The target was a DUF3515 domain-containing protein from Intrasporangiaceae.

Target sequence: MLSACTHAPEVALAPQASAPVCASAAWPASVSGNTRAATQPEDPSVAAWGDPAIIARCGMDPLAPTTQDCVTVDGVDWVVRPLSDGSAATTYGRDPAIEVLAPGTYGAVPLLLPAFTAVARSLPANGRHCS

Starting nanobody, with residues numbered straight along the chain: QVQLVESGGGLVQAGDSLRLACAASGITDNNYVMGWFRQAPGKEREYIARILWGGGTAYYADSVKGRYTISRDNAKNTAYLQMNSLKPEDTANYYCAAKHTFVRGSTVKAYAYWGQGTQVTVSS

Modelled complex:
């Protein structure tokens, strides 16, 4: 019995998922040693790796200024936030933004962010930076 | 931390409708799946329906398809289960549950967060 569709992570498309820059997102082939996995739905703006899945979405609305942790990785600013069983990082200063969601089993999410630098740099900058 | 509280249970007659609510707190983004499960006396907890918190796509178990509707109100951080055409075999304790989208599957084991349940009793 094949069950790939019922086992794929179910993800919502981001508000700007259809933006041209997200339609051509060059997602990495692997993240932290994990290969690409299918998502439901399949869409160029969304990618997943591993099980449990690391999930990336292109097309998030830009973040407003925040007191949450902001880090710079390869010249790309990200706001990192803890979740109860993982963490998330969203590019800061880009419109549209990318969000990376990582289960806690993969360690600290900033360690995963270098894999996303190429996609993140393709996003238009809006002039805001980590301070 | 995610906390879930169900409400809306009660005693109804066969053929009636009932709407359950699940008030959630601690949900900090749209990367969650909210689910409803039920457990009849002496039986294992059974998956009923789930909804993506971001976007609102809903899925249903075959046993309730066509009779139940799951929905959400993100402004109130609340999921709903509308149950129509209730039958005595729908009698159970109904549980709201939540998981992150990175967790695969629709079984009880996939859900990390649970409410305490609300009883629905359908008399013939």
């Amino acid at each position: 019995m094949l069950s790939a569709c019922t086992h794929a992570p179910e993800v919502a498309l981001a508000p700007q998922a259809s933006a041209p820059v997200c339609a051509s997102a060059a997602w990495p082939a692997s993240v932290s040693g994990n290969t690409r996995a299918a998502t439901q739905p399949e869409d160029p703006s969304v990618a997943a790796w591993g099980d449990p899945a690391i999930i990336a979405r292109c097309g998030m609305d830009p973040l407003a200024p925040t007191t949450q942790d902001c880090v710079t990785v390869d010249g790309v600013d990200w706001v990192v936030r803890p979740l109860s069983d993982g963490s998330a990082a969203t590019t800061y200063g880009r419109d549209p933004a990318i969000e990376v969601l990582a289960p806690g089993t993969y360690g600290a999410v900033p360690l995963l962010l270098p894999a996303f630098t190429a996609v993140a740099r393709s996003l238009p900058a809006n002039g805001r930076h980590c301070s | 931390q995610v906390q879930l509280v169900e409400s809306g249970g009660g005693l109804v007659q066969a053929g009636d409708s009932l709407r359950l609510a699940c008030a959630a707190s601690g949900i900090t983004d749209n990367n969650y799946v909210m689910g409803w499960f039920r457990q009849a006396p002496g039986k294992e907890r059974e998956y009923i329906a789930r909804i993506l918190w971001g976007g609102g796509t809903a899925y249903y178990a075959d046993s309730v398809k066509g009779r139940y509707t799951i929905s959400r109100d993100n402004a109130k951080n609340t999921a709903y289960l509308q149950m129509n055409s209730l039958k005595p075999e729908d009698t159970a304790n109904y549980y709201c549950a939540a998981k992150h989208t990175f967790v695969r599957g629709s079984t009880v084991k996939a859900y990390a967060y649970w409410g305490q349940g609300t009883q629905v009793t359908v008399s013939s």

All structures and binding effects described here came from computational prediction of the complex, not from measurement.

The first variant, T57R in the binder's CDR2, left predicted binding essentially unchanged. T57 had no consistent contact with the target, and the arginine only grazed the target's P41. Elsewhere, binder Y113 gained a hydrogen bond to target D85, while binder R104 lost one to the backbone of target H7. The mutation was not kept.

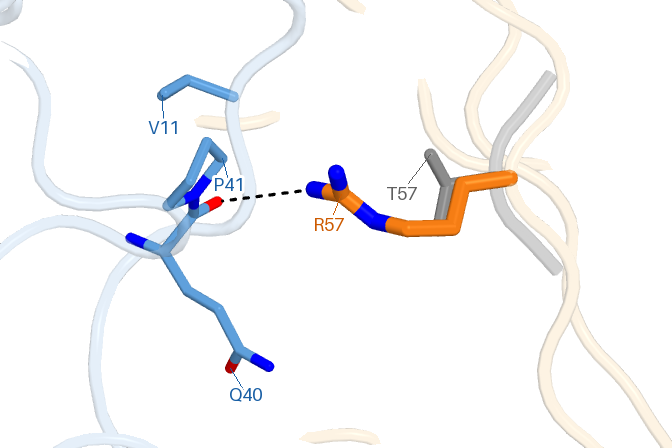
T57R near target V11, Q40 and P41, with the old side chain in gray, the new one in orange and target residues in blue. Only one of the repeated predictions is pictured each time, with dashes for its possible hydrogen bonds; the text goes by what most predictions agree on, which may be fewer bonds.

G55N, also in CDR2, improved predicted binding. The glycine had only brushed the target's A12, whereas asparagine rested against it, probably filling space that glycine left empty. The hydrogen bond from binder Y113 to target D85 appeared here too, but it had brought no net gain in the previous variant. G55N entered the baseline, the best design so far and the one each new mutation was made on.

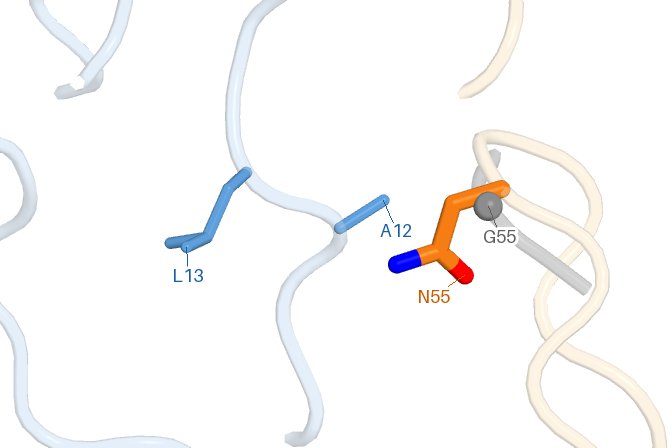
G55N beside target A12 and L13.

T101G in CDR3 came out far behind in the prediction. The threonine had made light contact with target P9, E10, I55 and L101, and with glycine the model could not place the nanobody reliably. Such faint contacts did not explain so large a drop. The baseline kept its threonine.

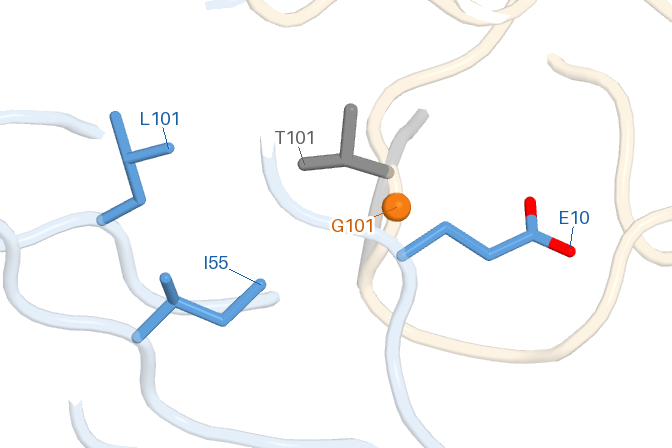
T101G with target E10, I55 and L101.

With N30E in CDR1, the nanobody was predicted to bind better. N30 had no lasting contact, but glutamate lay against R57, on one of the target's strands, and formed a salt bridge with it. The added length and negative charge apparently suited that arginine, outweighing a lost contact between binder H100 and target L83. N30E was carried forward.

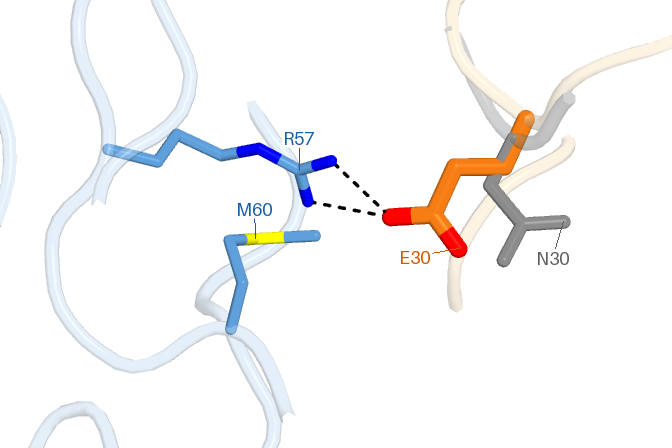
N30E next to target R57 and M60.

The pair N31L in CDR1 and L52F in CDR2 underperformed badly in silico. Binder N31 had hydrogen-bonded to target E99 and leaned on target L101, while binder L52 sat against target E10. The double mutant had no dependable binding pose. Leucine cannot make that side-chain hydrogen bond, and phenylalanine may have been too bulky beside E10, but the two effects could not be separated. Neither mutation was kept.

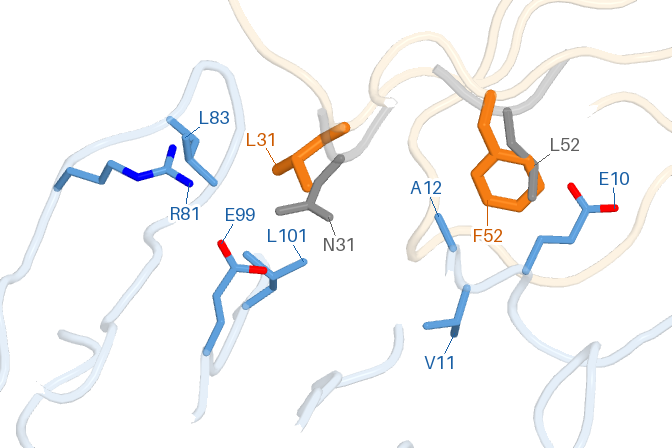
N31L and L52F among target E10, A12, E99 and L101.

Combining D29A in CDR1 with Y113V in CDR3 sharply reduced predicted binding. D29 had formed a salt bridge with the target's R81, and Y113 had skimmed the target's S84 and D85. The model found no convincing arrangement for this variant. Removing a charge pair was a plausible cause, although the lost tyrosine could also have mattered. The baseline stayed as it was.

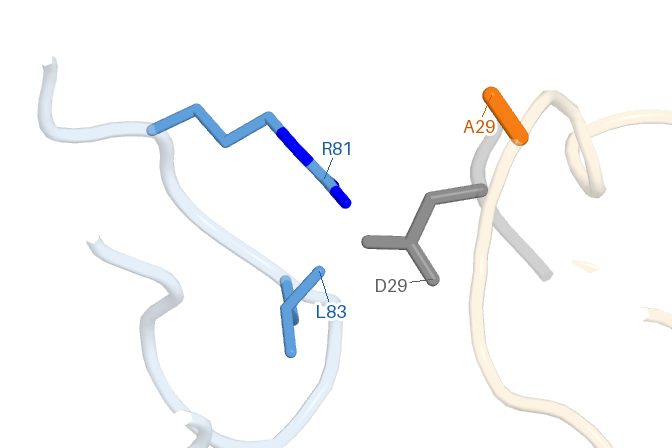
D29A facing target R81 and L83.

T107F in CDR3 was expected to hurt binding. Neither threonine nor phenylalanine made a consistent contact with the target, so the interface offered no explanation. The large ring found no partner to bury itself against, and the mutation was dropped.

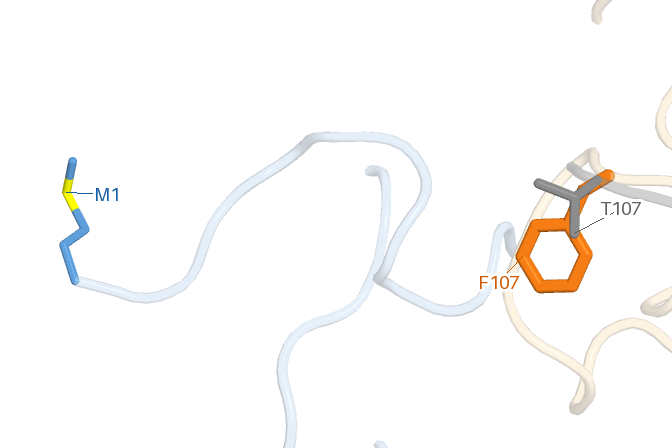
T107F and target M1.

D29Y together with Y113L was predicted to bind much worse. This time the complex could be modelled, and both new side chains were out of regular contact with the target. The salt bridge from binder position 29 to target R81 was gone, as was the light touch of position 113 on target S84 and D85. Binder N31 picked up a hydrogen bond to that arginine, which evidently did not compensate. The result again suggested that R81 needed an acidic partner at 29, though position 113 had again changed alongside it. Both mutations were discarded.

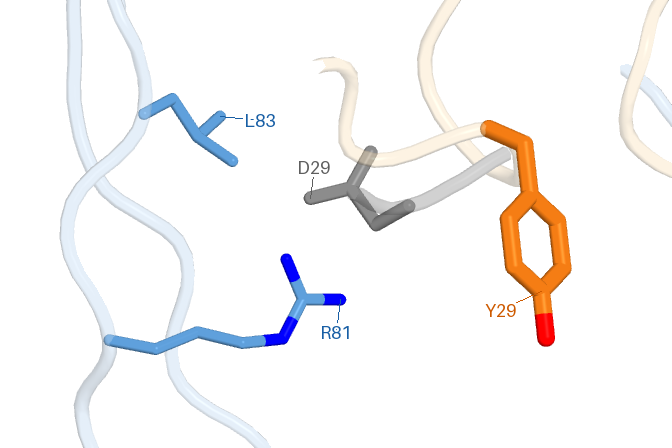
D29Y with target R81 and L83.

N31D on its own fell well behind the baseline in the prediction. The aspartate stayed against target L101 and even formed a salt bridge with target R81, while binder L52 gained contact with target A12. However, the asparagine's hydrogen bond to target E99 gave way to two negative charges close together. Asparagine and aspartate are nearly the same shape, so repulsion was the likeliest cause, especially as binder D29 and E30 already made this loop acidic. N31 was retained.

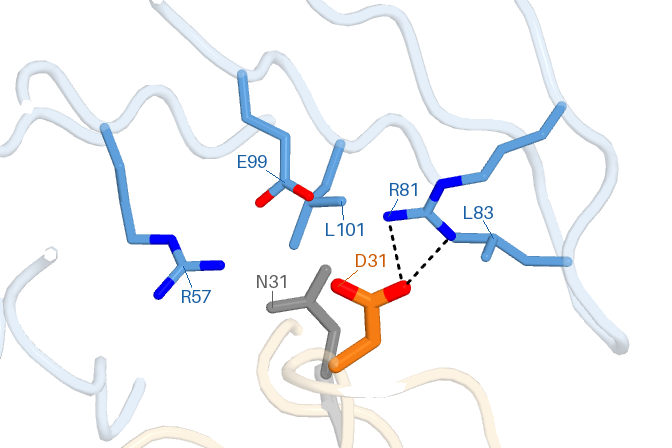
N31D among target R57, R81, E99 and L101.

L52I made no real difference to predicted binding. Isoleucine rested on the target's E10 just as leucine had, and the only other change was that binder H100 lost contact with target S84. Either aliphatic side chain seemed able to cover the nonpolar stem of that glutamate. The baseline was left alone.

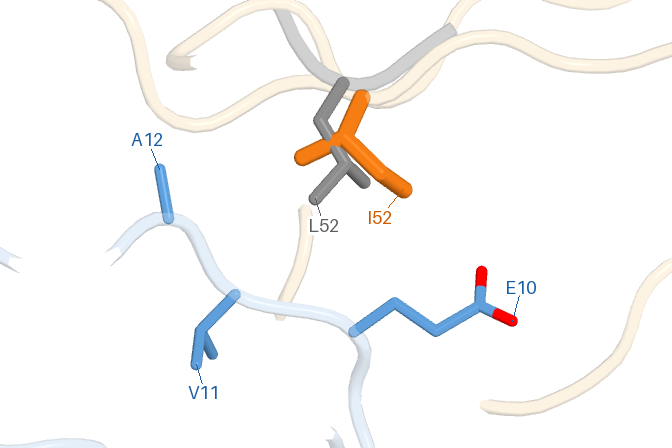
L52I alongside target E10, V11 and A12.

E30N with K99R in CDR3 caused a large drop in predicted binding. The first mutation removed the salt bridge to target R57, and the second replaced a lysine that had no stable target contact at that stage. No trustworthy pose emerged. Because the otherwise identical design with N30 and K99 had been placed successfully earlier, suspicion fell on the arginine, although the contacts did not show why. The pair was rejected.

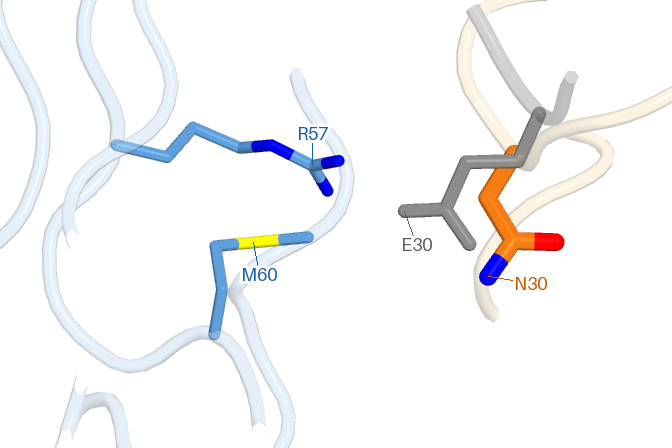
E30N near target R57 and M60.

L52I and T101G, made together, outperformed the baseline in silico. I52 kept the contact with target E10, and G101 traded the threonine's light contacts for a backbone-to-backbone hydrogen bond with that same glutamate. Removing the side chain may have let the two main chains come closer. CDR1 contacts changed too: binder T28 gained a backbone hydrogen bond to target R81, and binder D29 settled against target L83, though also near the like charge of target E99. Binder N31 lost its hydrogen bond to E99, and binder H100 lost its contacts with target S84 and the backbone of target D85.

Alone, L52I had been neutral and T101G had been strongly unfavorable, the latter before E30 was present. The glycine's effect therefore seemed to depend on its surroundings, whether I52, E30 or both. Both mutations joined the baseline.

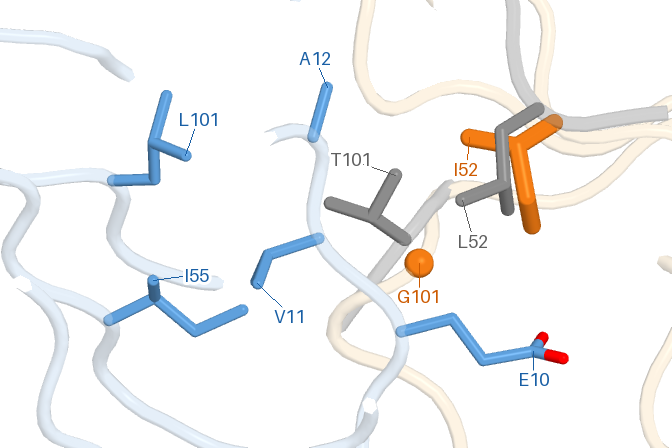
T101G and L52I with target E10, A12, I55 and L101.

G101K was expected to hurt binding severely. The glycine had held its backbone against that of target E10, and with lysine the model could not settle on a complex. A positive charge might look attractive near target E10 and E99, but there was probably too little room for a long side chain where the backbones met. Glycine stayed.

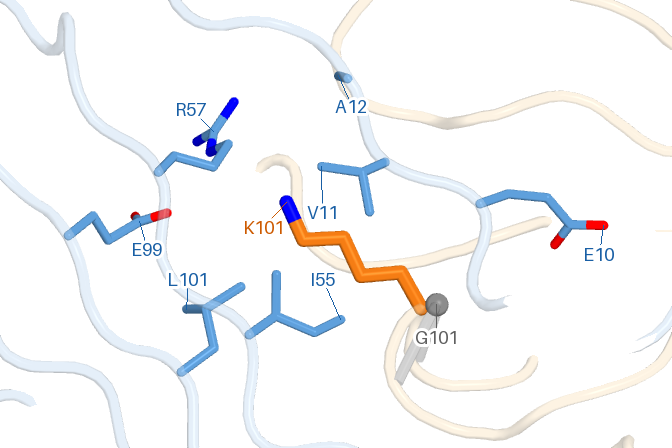
G101K surrounded by target E10, I55, R57, E99 and L101.

G101R plus Y113E also came out far behind in the prediction. Before the change, G101 had its backbone hydrogen bond to target E10 and Y113 lay against target D85; afterwards there was no reliable pose. Arginine could have crowded the site as lysine seemed to, and glutamate could have been repelled by the target's aspartate. The blame could not be divided, and neither was kept.

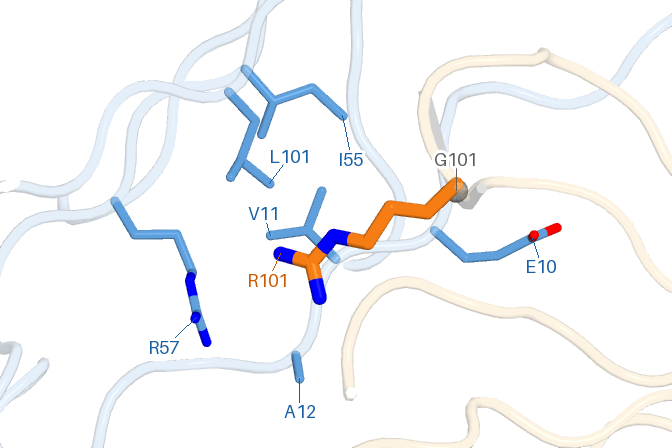
G101R with target E10, I55, R57 and L101.

Predicted binding was greatly reduced by D29E with S106R in CDR3. Binder D29 had paired with target R81 and touched target L83 while sitting close to target E99, and S106 had no regular contact. The variant could not be placed with confidence. Glutamate kept the charge, so either its extra length fitted poorly or the bulky arginine disturbed CDR3. The baseline did not change.

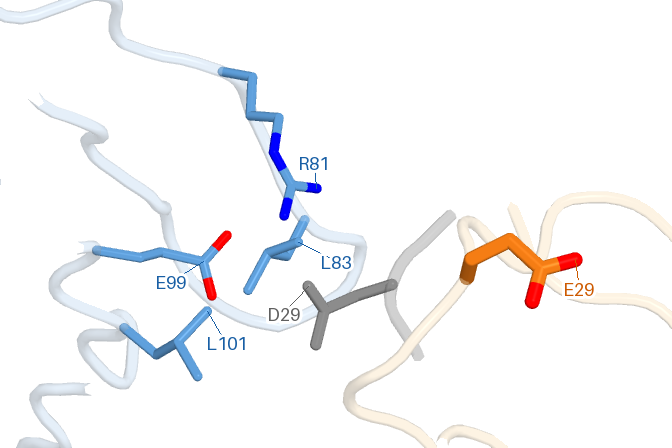
D29E, with the variant overlaid on the earlier design's pose, beside target R81, L83 and E99.

F102W with S106T, both in CDR3, came out ahead in the prediction. F102 had nestled among target A53, I55, D85, L101, A102 and P103, with a backbone-to-backbone hydrogen bond to A53. Tryptophan preserved all of this and also reached target L83 and G86. T106 made only a glancing contact with target T6, where serine had made none, and binder V33 lost contact with target E10. Fuller coverage of this mostly hydrophobic patch by the larger ring was the likelier source of the gain, but neither mutation was tested alone. Both were carried forward.

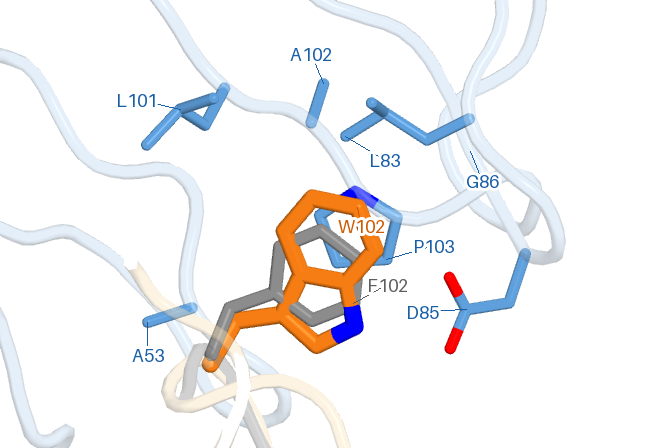
F102W among target A53, L83, D85, G86, L101, A102 and P103.

G26L in CDR1 left predicted binding about where it was. Leucine, like glycine, only grazed the target's S84, and a new backbone hydrogen bond from binder V2 to that serine brought no clear benefit. A hydrophobic side chain seemed to have little to offer at this polar edge, and it was not adopted.

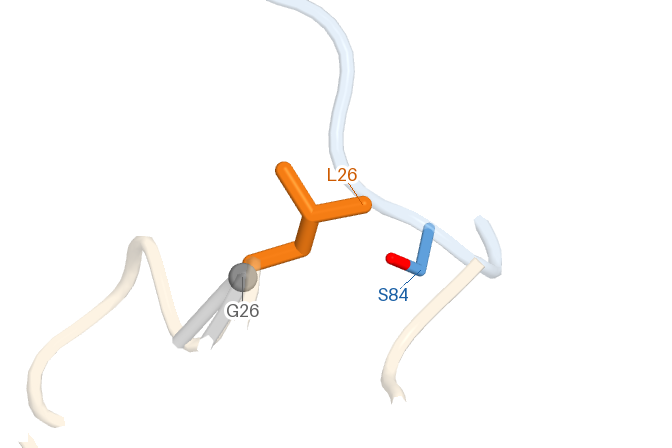
G26L next to target S84.

Y59H in CDR2 with R104K in CDR3 performed on a par with the baseline in silico. Histidine kept the tyrosine's faint contact with target E10 but not the one with target Q40. Lysine preserved the salt bridge to target D51 and the contacts with target H7 and A8. It gave up the arginine's hydrogen bonds to the backbones of target H7 and G50, and its close fit against target P9 and D51. Elsewhere, binder N31 gained contact with target V11, and binder K99 lost a salt bridge it had by then formed with target E10. Positive charge may have been the main requirement at 104, though the paired mutation left that uncertain. Neither was kept.

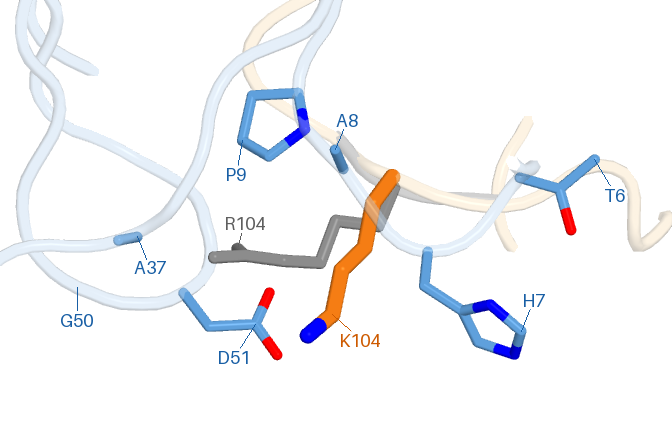
R104K with target H7, A8, P9, G50 and D51.

The best design overall carried N30E, L52I, G55N, T101G, F102W and S106T. It had a confidently modelled interface and was predicted to bind far better than the starting nanobody.

Final sequence: QVQLVESGGGLVQAGDSLRLACAASGITDENYVMGWFRQAPGKEREYIARIIWGNGTAYYADSVKGRYTISRDNAKNTAYLQMNSLKPEDTANYYCAAKHGWVRGTTVKAYAYWGQGTQVTVSS

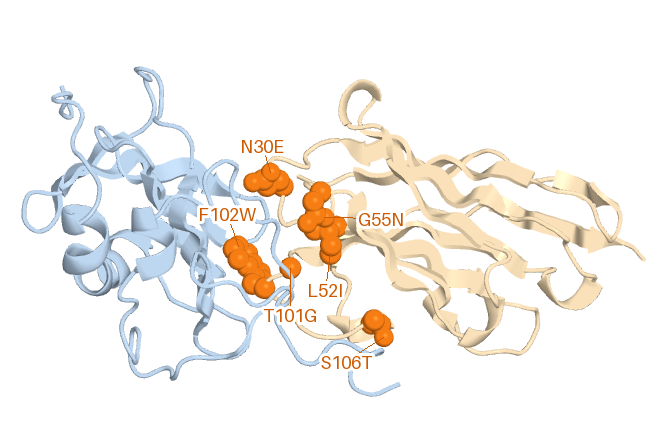
The whole final complex, with the target in pale blue, the binder in pale orange and the side chains that differ from the start as orange spheres.

For this target, the predictions favored a large aromatic at binder position 102, covering the patch around target I55, L83, L101 and P103, and a positive side chain at 104 to pair with target D51. In CDR1 they favored aspartate at 29 and glutamate at 30, facing target R81 and R57, followed by a neutral asparagine at 31 against target L101. Binder Y32 added hydrogen bonds to target D85 and the backbone of target S84. Target E10 was the other focus, held by salt bridges from binder R50 and K99, a medium-sized aliphatic residue at 52 and the backbone of G101. That glycine was favorable only in the design that also had E30 and I52. Asparagine at 55 helped when introduced, although its contact with target A12 was not a feature of the final model.

The predictions argued against a negative charge at binder position 31, long basic side chains at 101 and phenylalanine at 107, and probably against arginine at 99. Every variant that replaced D29 or Y113 also fared much worse, though always with a second mutation present. Larger side chains at the rim, at 26 and 57, gained nothing in predicted binding.